# Mutations in an antibody Fv against a bacterial alpha/beta fold hydrolase

Target, a bacterial alpha/beta fold hydrolase (possibly a single domain): MKEKVVVDKAISLYTESFGDPAHEPIILIMGAMSSAVWWPDEFCSQLAKMGRYVIRYDHRDTGKSTSYEPGQAPYSVEELADDVVRVIDGYGLEAALLQS

Starting Fv, with heavy chain (HC) and light chain (LC) each numbered sequentially: VH: EVQLVQSGRGLVRPGGSLRLSCAASGFFMIIQSMSWVRQGPGMGLEWVSTINRKGTKTYYVDSVKGRFTISRDNSKDTLFLHMTSLRAEDTAVYYCAKLMVTGLGHRFFVSWGQGTLVTVSS VL: DIVMTQSPSTLSASVGDRVTITCRASQSISDYLAWYQQKPGKAPKLLMYKASTLYTGVPSRFSGSGSGTEFTLTISSLQTDDFATYYCQKAIGNLLTFGPGTKVEIK

Co-folded model of the target and the binder:
């Protein structure tokens, strides 16, 4: 497991990668309001052993990513796609699968 | 579900022009490099062209350079192939394909459109 | 440019047979090779990449081996669904050349 912080202006996204960069990259997207889409280390490691380059990231207002005061968050649900693109750009990837 | 839906068949005379389209659904096209691959009647597969995620880099097989232009409109999740100066040898089924690229540069095709038959005939 | 070749061009086999298809590159391509299956009238389907990494949903009877200039695709016990044409593809660089194909036919 490797850590990387992707920074784009005022947005800081904490990421973790698992497995071999020579494998198909897959980005795991955590649901903003649901623990049912939580991606534990064991799952990420098993997916990597099955032949994936696995990247997960903390959504804004979670974990080690940029957080805001209540009612001050400058993003909408539509802006979730922009954060995925930030992660892809930060890893220098030319393609990726998404899993939510 | 990932889907790539291509434009309908084209019939064109030698020297003519045609633009193929390929619409993506189930993913954001900006996260993918995209390609065109063709197959002549009774022939094998031939890679034709590739475009990177942001549309800033394009690549072509030598036989189509100067005649074909690959482009994309990421706001509409659509890929295009503009073909000019068409020849009989360009007769083929044209597939759009999602090009996966690993962090170490392995490039392979993971999803394909249904194919578009292009017939170049006098 | 790197030329990709395949052998045999056509192979006749029966259900249950072990089938081996060879792909050769004119220069070393390390493990940068993908394999595809195509049935008549259908788009190709990815079987594996990185010479031997099986793609999601592909049956375990398919396996790949090799590196450098010589690669093999093996079907351990041929099934009726496996009668198709198989293509290798150079997966390195910006020119994504396919091999000419190997047709697997019912005997």
């Amino acid at each position: 497991m490797k850590e990387k912080v992707v920074v784009d202006k005022a947005i800081s996204l904490y990421t973790e990668s698992f497995g071999d960069p020579a494998h198909e990259p897959i980005i795991l997207i955590m649901g903003a309001m649901s623990s049912a889409v939580w991606w534990p280390d064991e799952f990420c490691s098993q997916l990597a052993k099955m032949g994936r380059y696995v990247i997960r990231y903390d959504h804004r207002d979670t974990g080690k990513s940029t957080s805001y005061e209540p009612g001050q968050a400058p993003y909408s649900v539509e802006e979730l796609a922009d954060d995925v693109v930030r992660v892809i750009d930060g890893y220098g990837l030319e393609a990726a699968l998404l899993q939510s | 579900e990932v889907q790539l839906v291509q434009s309908g068949r084209g019939l064109v005379r030698p020297g003519g022009s045609l633009r193929l389209s390929c619409a993506a659904s189930g993913f954001f096209m900006i996260i993918q490099s995209m390609s065109w691959v063709r197959q002549g009647p009774g022939m094998g597969l031939e890679w034709v062209s590739t475009i990177n995620r942001k549309g800033t880099k394009t690549y072509y097989v030598d036989s189509v350079k100067g005649r074909f232009t690959i482009s994309r409109d990421n706001s509409k999740d659509t890929l295009f192939l503009h073909m000019t100066s068409l020849r009989a040898e360009d007769t083929a089924v044209y597939y759009c394909a999602k090009l996966m690229v690993t962090g170490l540069g392995h490039r392979f095709f993971v999803s394909w459109g249904q194919g578009t038959l292009v017939t170049v005939s006098s | 440019d790197i030329v990709m070749t395949q052998s045999p061009s056509t192979l006749s086999a029966s259900v249950g047979d072990r089938v081996t298809i060879t792909c050769r590159a004119s220069q070393s391509i390390s493990d940068y090779l993908a394999w595809y299956q195509q049935k008549p009238g259908k788009a190709p389907k990815l079987l594996m990449y990185k010479a031997s990494t099986l793609y999601t949903g592909v049956p375990s009877r398919f396996s790949g081996s090799g590196s450098g200039t010589e690669f093999t695709l093996t079907i351990s016990s041929l099934q009726t669904d496996d009668f198709a044409t198989y293509y290798c593809q150079k997966a390195i660089g910006n020119l994504l050349t396919f091999g000419p194909g190997t047709k697997v036919e019912i005997k």

All structures, and all judgments of whether a mutation strengthens, weakens or maintains binding, are computed rather than measured.

## Trial 1: LC p.Thr53Ser

The predicted effect of LC p.Thr53Ser is negative. The original threonine in CDR-L2 only grazes target His23, and with serine the complex cannot be modelled reliably. So marginal a contact does not explain the result. The starting design remains the parent sequence.

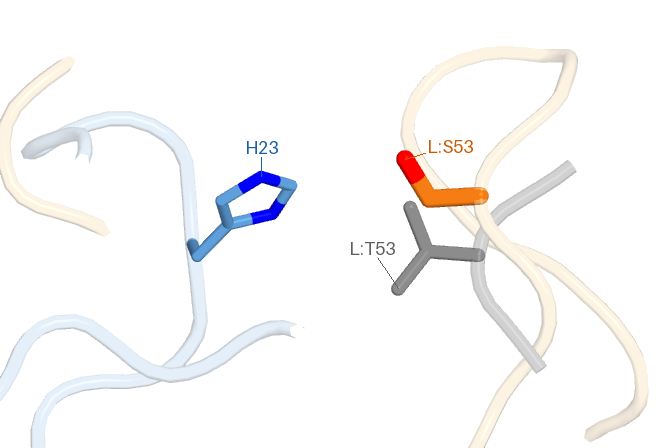
LC p.Thr53Ser near target His23, with the old side chain in gray, the new one in orange and target residues in blue. These views use one predicted model apiece and draw its polar contacts as dashes; the text goes by what most predictions agree on, which may be fewer bonds.

## Trial 2: HC p.Arg107Thr

HC p.Arg107Thr is expected to hurt considerably and is discarded. The CDR-H3 arginine forms a salt bridge with target Glu94, whereas the variant has no dependable docking geometry. Threonine is short and neutral, so the loss of both reach and charge probably contributes.

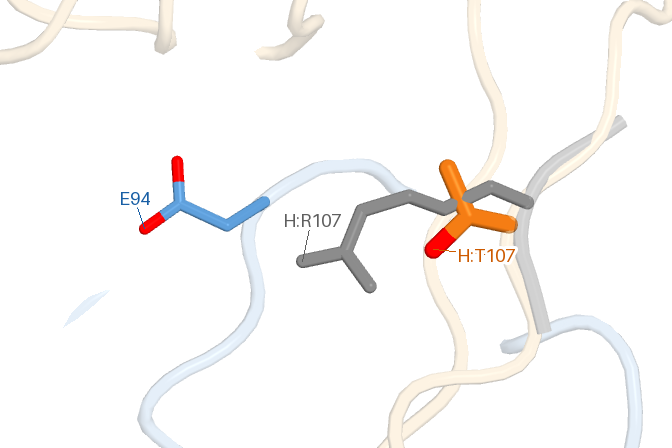
HC p.Arg107Thr with target Glu94.

## Trial 3: HC p.Val101Tyr

For HC p.Val101Tyr, the predicted effect is strongly negative. Valine in CDR-H3 rests against target Glu94, and tyrosine leaves the binding mode uncertain. An aromatic ring may be too large to fit against this target loop. Valine stays.

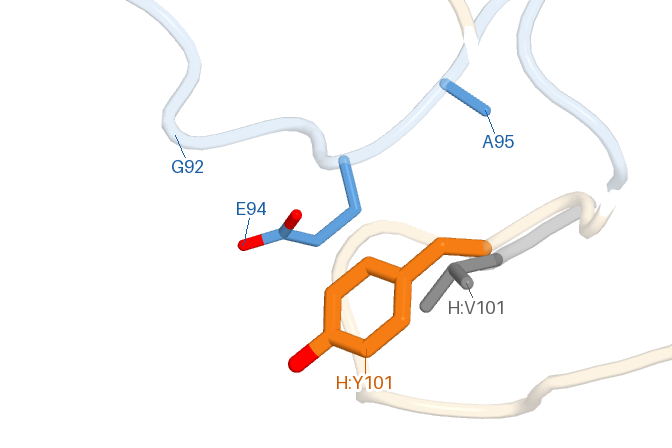
HC p.Val101Tyr with target Gly92, Glu94 and Ala95.

## Trial 4: HC p.Ile31Val and HC p.His106Tyr

Together, HC p.Ile31Val and HC p.His106Tyr are expected to help, and the variant becomes the parent sequence. In CDR-H1, valine preserves isoleucine's hydrophobic contacts with target Ile88 and Leu98 and its main-chain hydrogen bond with target Ala96. In CDR-H3, tyrosine lies against target Ala22, which histidine hardly reaches. HC Thr102 also gains a hydrogen bond to that alanine's backbone. A closer fit there is a plausible cause, but neither mutation is tested alone.

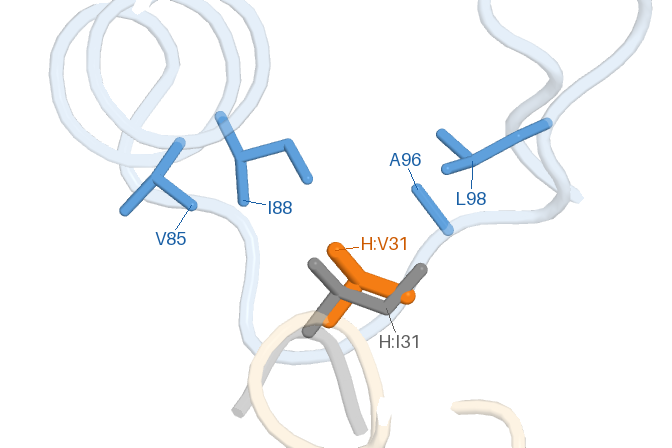
HC p.Ile31Val with target Val85, Ile88, Ala96 and Leu98.

## Trial 5: HC p.Thr56Asp

HC p.Thr56Asp has a negative predicted effect and is not kept. Neither residue at this CDR-H2 position makes a lasting contact with the target, so the contacts offer no explanation. An added negative charge might be unfavorable toward a site that includes target Asp89 and Glu94.

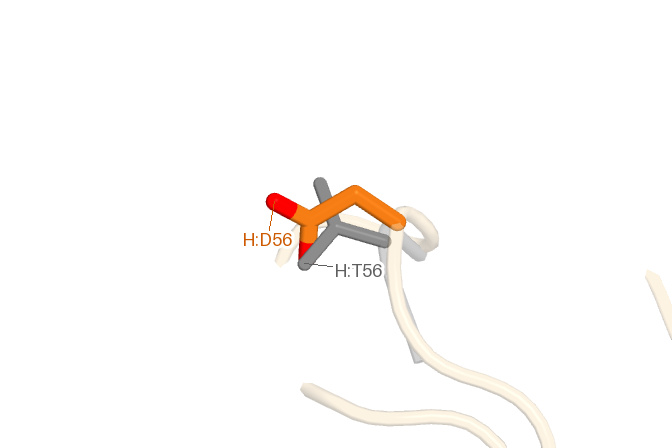
HC p.Thr56Asp, with no target residue close enough to be drawn.

## Trial 6: HC p.Leu99Val

A large negative effect is predicted for HC p.Leu99Val. Leucine only brushes target Ala95, yet the valine variant cannot be placed on the target with confidence. The cause may be indirect, with the shorter, beta-branched side chain altering how CDR-H3 is supported. Leucine is retained.

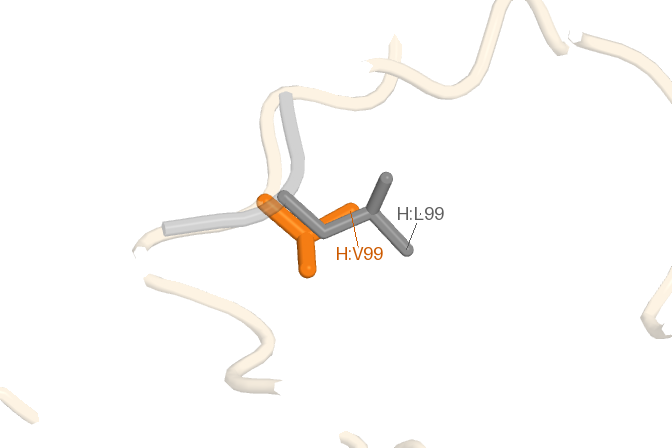
HC p.Leu99Val, with no target residue near enough to show.

## Trial 7: HC p.Gly103Ala

With HC p.Gly103Ala, the predicted effect is positive. Glycine in CDR-H3 offers a main-chain hydrogen bond with target Pro21. Alanine keeps that bond and adds nonpolar contact with target Pro21 and Tyr53. Its methyl group appears to fill a small space, outweighing the loss of the hydrogen bond from HC Thr102 to the target Ala22 backbone. The mutation joins the parent sequence.

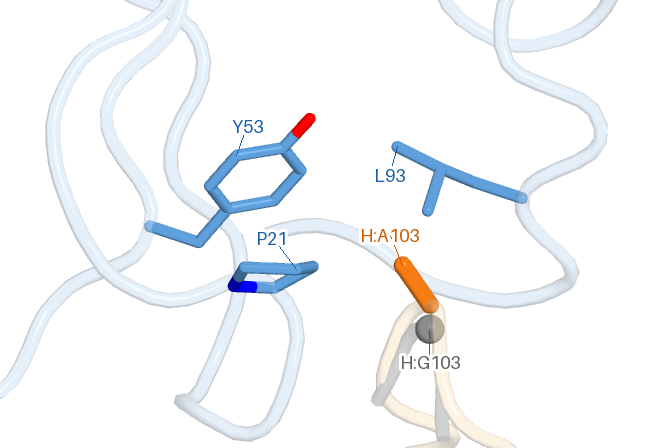
HC p.Gly103Ala with target Pro21, Tyr53 and Leu93.

## Trial 8: HC p.Ile30His and HC p.Leu104Phe

Combining HC p.Ile30His with HC p.Leu104Phe is expected to hurt badly. In the parent sequence, the CDR-H1 isoleucine lightly touches target Val85, while the CDR-H3 leucine covers target Pro21 and Ala22 and shares a main-chain hydrogen bond with the proline. The variant yields no trustworthy complex. Either ring could fit poorly where an aliphatic side chain sits, and both mutations are dropped.

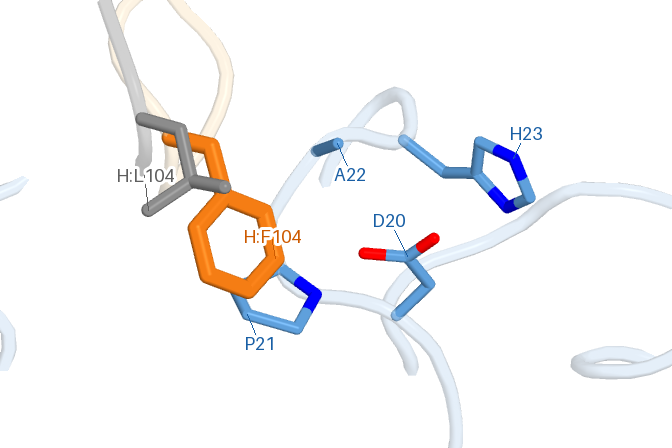
HC p.Leu104Phe, with the variant laid onto the earlier design's pose, beside target Asp20, Pro21, Ala22 and His23.

## Trial 9: HC p.Thr102Ser

HC p.Thr102Ser is expected to help and is carried forward. Threonine in CDR-H3 contacts target Ala22 and His23. Serine gives up the histidine contact, stays against the alanine and restores the hydrogen bond to its backbone. Removing the methyl group may let the hydroxyl approach the target loop at a better angle.

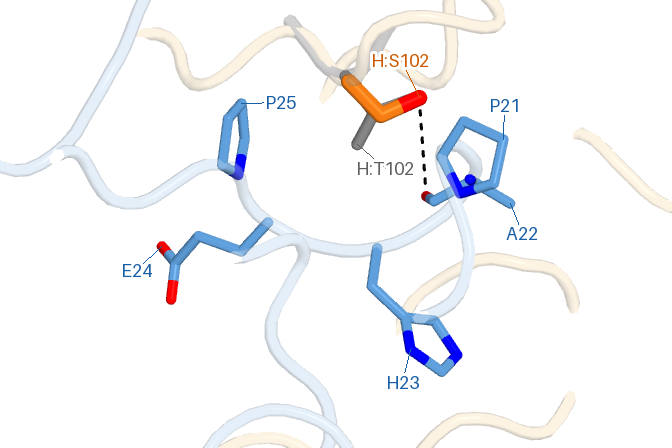
HC p.Thr102Ser with target Pro21, Ala22, His23, Glu24 and Pro25.

## Trial 10: HC p.Ile30Lys

The predicted effect of HC p.Ile30Lys is negative. Isoleucine now sits against Val85 on a target helix, and lysine trades this contact for a salt bridge with target Asp82. Elsewhere, LC Tyr49 shifts its hydrogen bond from the target Glu24 backbone to target His23. The ion pair, which must compete with water, seems not to repay the lost hydrophobic contact. The parent sequence stands.

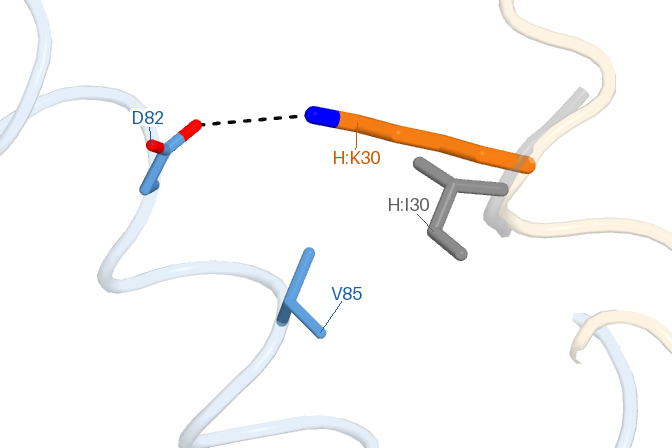
HC p.Ile30Lys with target Asp82 and Val85.

## Trial 11: HC p.Val101Ile and HC p.Val110Asn

HC p.Val101Ile and HC p.Val110Asn have a neutral predicted effect as a pair, and neither is adopted. HC Val101 contacts target Glu94 and Ala95, but isoleucine keeps only the glutamate. HC Asn110 hydrogen-bonds to target Glu24, which valine scarcely reaches, and LC Tyr49 gains a bond to the target Gly51 backbone. Meanwhile, HC Met100 loses target Pro25, and HC Arg107 loses its salt bridge with target Glu94. These gains and losses may cancel.

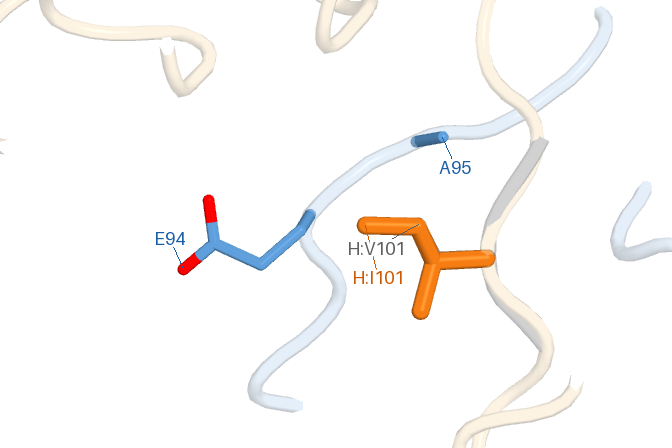
HC p.Val101Ile with target Glu94 and Ala95.

## Trial 12: HC p.Phe28Lys and LC p.Ala91Ser

The pair HC p.Phe28Lys and LC p.Ala91Ser is expected to hurt substantially and is set aside. The CDR-H1 phenylalanine makes only glancing contact with target Leu98, and the CDR-L3 alanine has no persistent target contact. No reliable arrangement emerges for the variant. These sparse contacts do not account for the result, although either polar replacement could disturb the antibody's own packing.

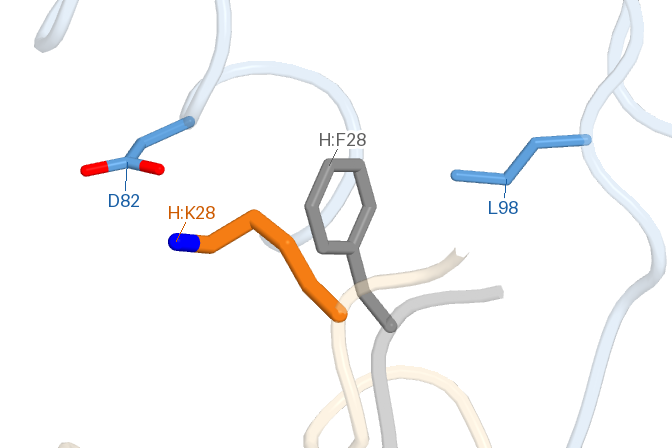
HC p.Phe28Lys with target Asp82 and Leu98.

## Trial 13: HC p.Phe28Leu

HC p.Phe28Leu is expected to make little difference. Leucine skims target Leu98 just as phenylalanine does, suggesting that this peripheral position does not need an aromatic ring. The parent sequence keeps phenylalanine.

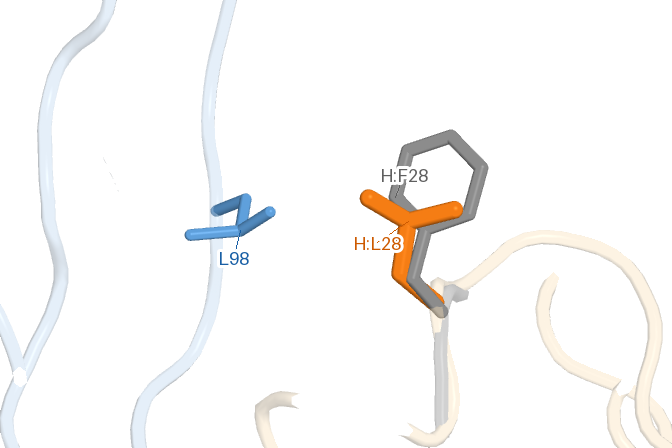
HC p.Phe28Leu with target Leu98.

## Trial 14: HC p.Phe28Val and HC p.Met100Lys

For HC p.Phe28Val with HC p.Met100Lys, the predicted effect is sharply negative. The phenylalanine is barely in reach of target Leu98, but the CDR-H3 methionine nestles among target Glu24, Pro25, Ala95, Ala96 and Leu97. The variant's placement is unresolved. Putting a charge into this largely nonpolar patch is a plausible cause, though the valine may also contribute. Neither mutation is kept.

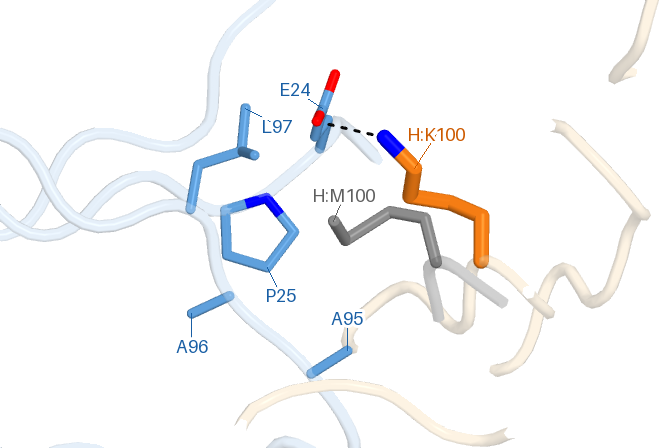
HC p.Met100Lys with target Glu24, Pro25, Ala95, Ala96 and Leu97.

## Trial 15: HC p.Ser33Tyr and HC p.Leu104Phe

HC p.Ser33Tyr together with HC p.Leu104Phe is expected to hurt greatly, leaving the parent sequence unchanged. The CDR-H1 serine hydrogen-bonds to the target Glu94 backbone through both main chain and side chain, and the leucine lies against target Pro21 and Ala22. The variant has no convincing docked structure. Tyrosine may crowd a close backbone approach. However, HC Phe104 also appears in trial 8 and is never tested alone, so its share is unknown.

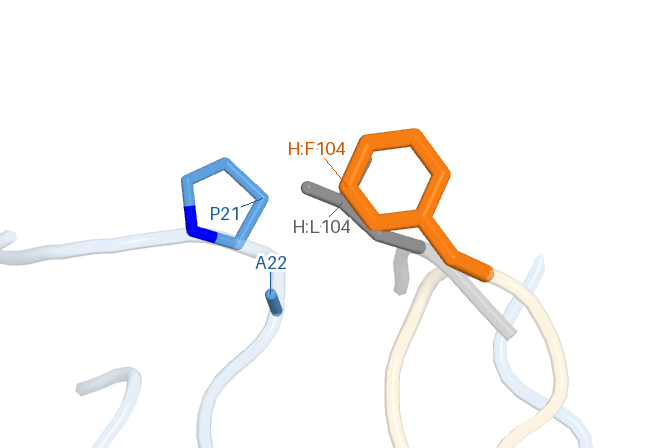
HC p.Leu104Phe with target Pro21 and Ala22.

## Trial 16: HC p.Val101Met

A strongly negative effect is predicted for HC p.Val101Met, so valine stays. Methionine keeps the contact with target Glu94 but loses target Ala95. HC Met100 also loses target Pro25, HC Arg107 its salt bridge with target Glu94, and HC Phe108 its contact with target Glu24. Most of these losses also occur in the neutral trial 11, so they are an incomplete explanation. Taken with the tyrosine and isoleucine variants, the result suggests that a compact, beta-branched residue best supports the loop.

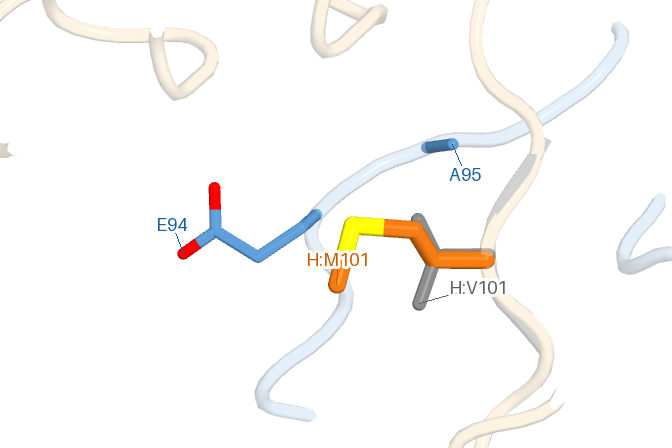
HC p.Val101Met with target Glu94 and Ala95.

## Trial 17: LC p.Tyr49Lys and LC p.Tyr55Glu

The predicted effect of LC p.Tyr49Lys with LC p.Tyr55Glu is large and negative. Framework LC Tyr49 leans on target His23 and hydrogen-bonds to the target Glu24 backbone, while LC Tyr55 in CDR-L2 both lies against and hydrogen-bonds to that glutamate. Neither replacement maintains a target contact, and HC Met100 loses target Pro25, Ala95 and Ala96. The rings probably brace this side of the interface, and the new glutamate may repel target Glu24. Both tyrosines are retained.

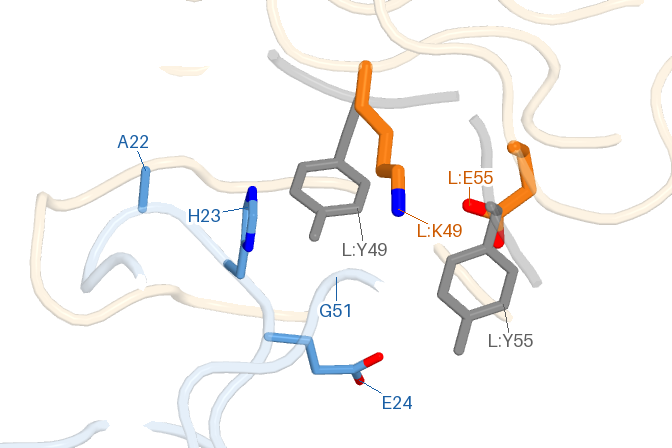
LC p.Tyr49Lys and LC p.Tyr55Glu with target Ala22, His23, Glu24 and Gly51.

## Final design

The best design is the parent sequence established in trial 9, carrying HC p.Ile31Val, p.Thr102Ser, p.Gly103Ala and p.His106Tyr. It is predicted to bind far better than the starting Fv, and its interface is modelled with confidence.

Final sequence: VH: EVQLVQSGRGLVRPGGSLRLSCAASGFFMIVQSMSWVRQGPGMGLEWVSTINRKGTKTYYVDSVKGRFTISRDNSKDTLFLHMTSLRAEDTAVYYCAKLMVSALGYRFFVSWGQGTLVTVSS VL: DIVMTQSPSTLSASVGDRVTITCRASQSISDYLAWYQQKPGKAPKLLMYKASTLYTGVPSRFSGSGSGTEFTLTISSLQTDDFATYYCQKAIGNLLTFGPGTKVEIK

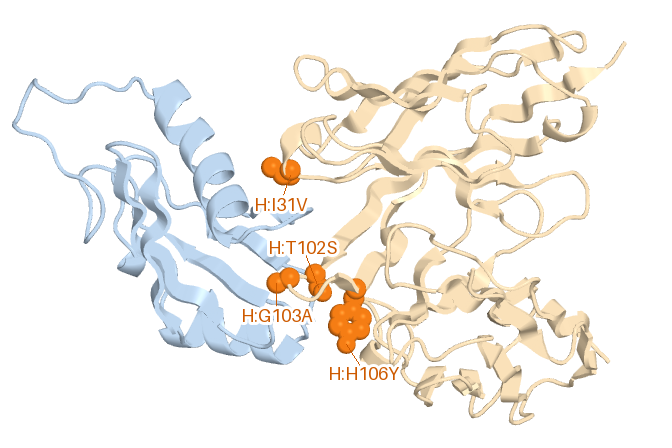
The whole final complex, with the target in pale blue, the binder in pale orange and side chains that differ from the start as orange spheres.

## What the predictions favor for this target

Along the target loop from Pro21 to Glu24, the predictions favor small residues that allow close backbone hydrogen bonding, namely HC Ser102 and HC Ala103. HC Leu104, Tyr106 and Phe108 add surface contact around them, and LC Tyr49 and Tyr55 supply rings and hydroxyl groups at target His23 and Glu24.

Along target Glu94 to Leu98, the favored design pairs backbone hydrogen bonds from HC Val31, Gln32 and Ser33 with nonpolar contact from flexible HC Met100 and compact HC Val101. Aliphatic HC Ile30 and Val31 cover target Val85 and Ile88. Positive charges meet the target's acids, with HC Arg107 at Glu94 and HC Arg53 and Lys54 at Asp89, although the latter two positions are untested.

The predictions disfavor long or aromatic side chains at HC position 101, lysine at HC position 30 and removal of HC Arg107. Evidence from paired mutations only also argues against charges replacing HC Met100 or the LC tyrosines, and against rings at HC positions 30, 33 and 104. Sparse target contact does not make a position free to change: HC position 28 tolerates leucine, but the substitutions tried at HC Thr56, HC Leu99 and LC Thr53 are all expected to hurt.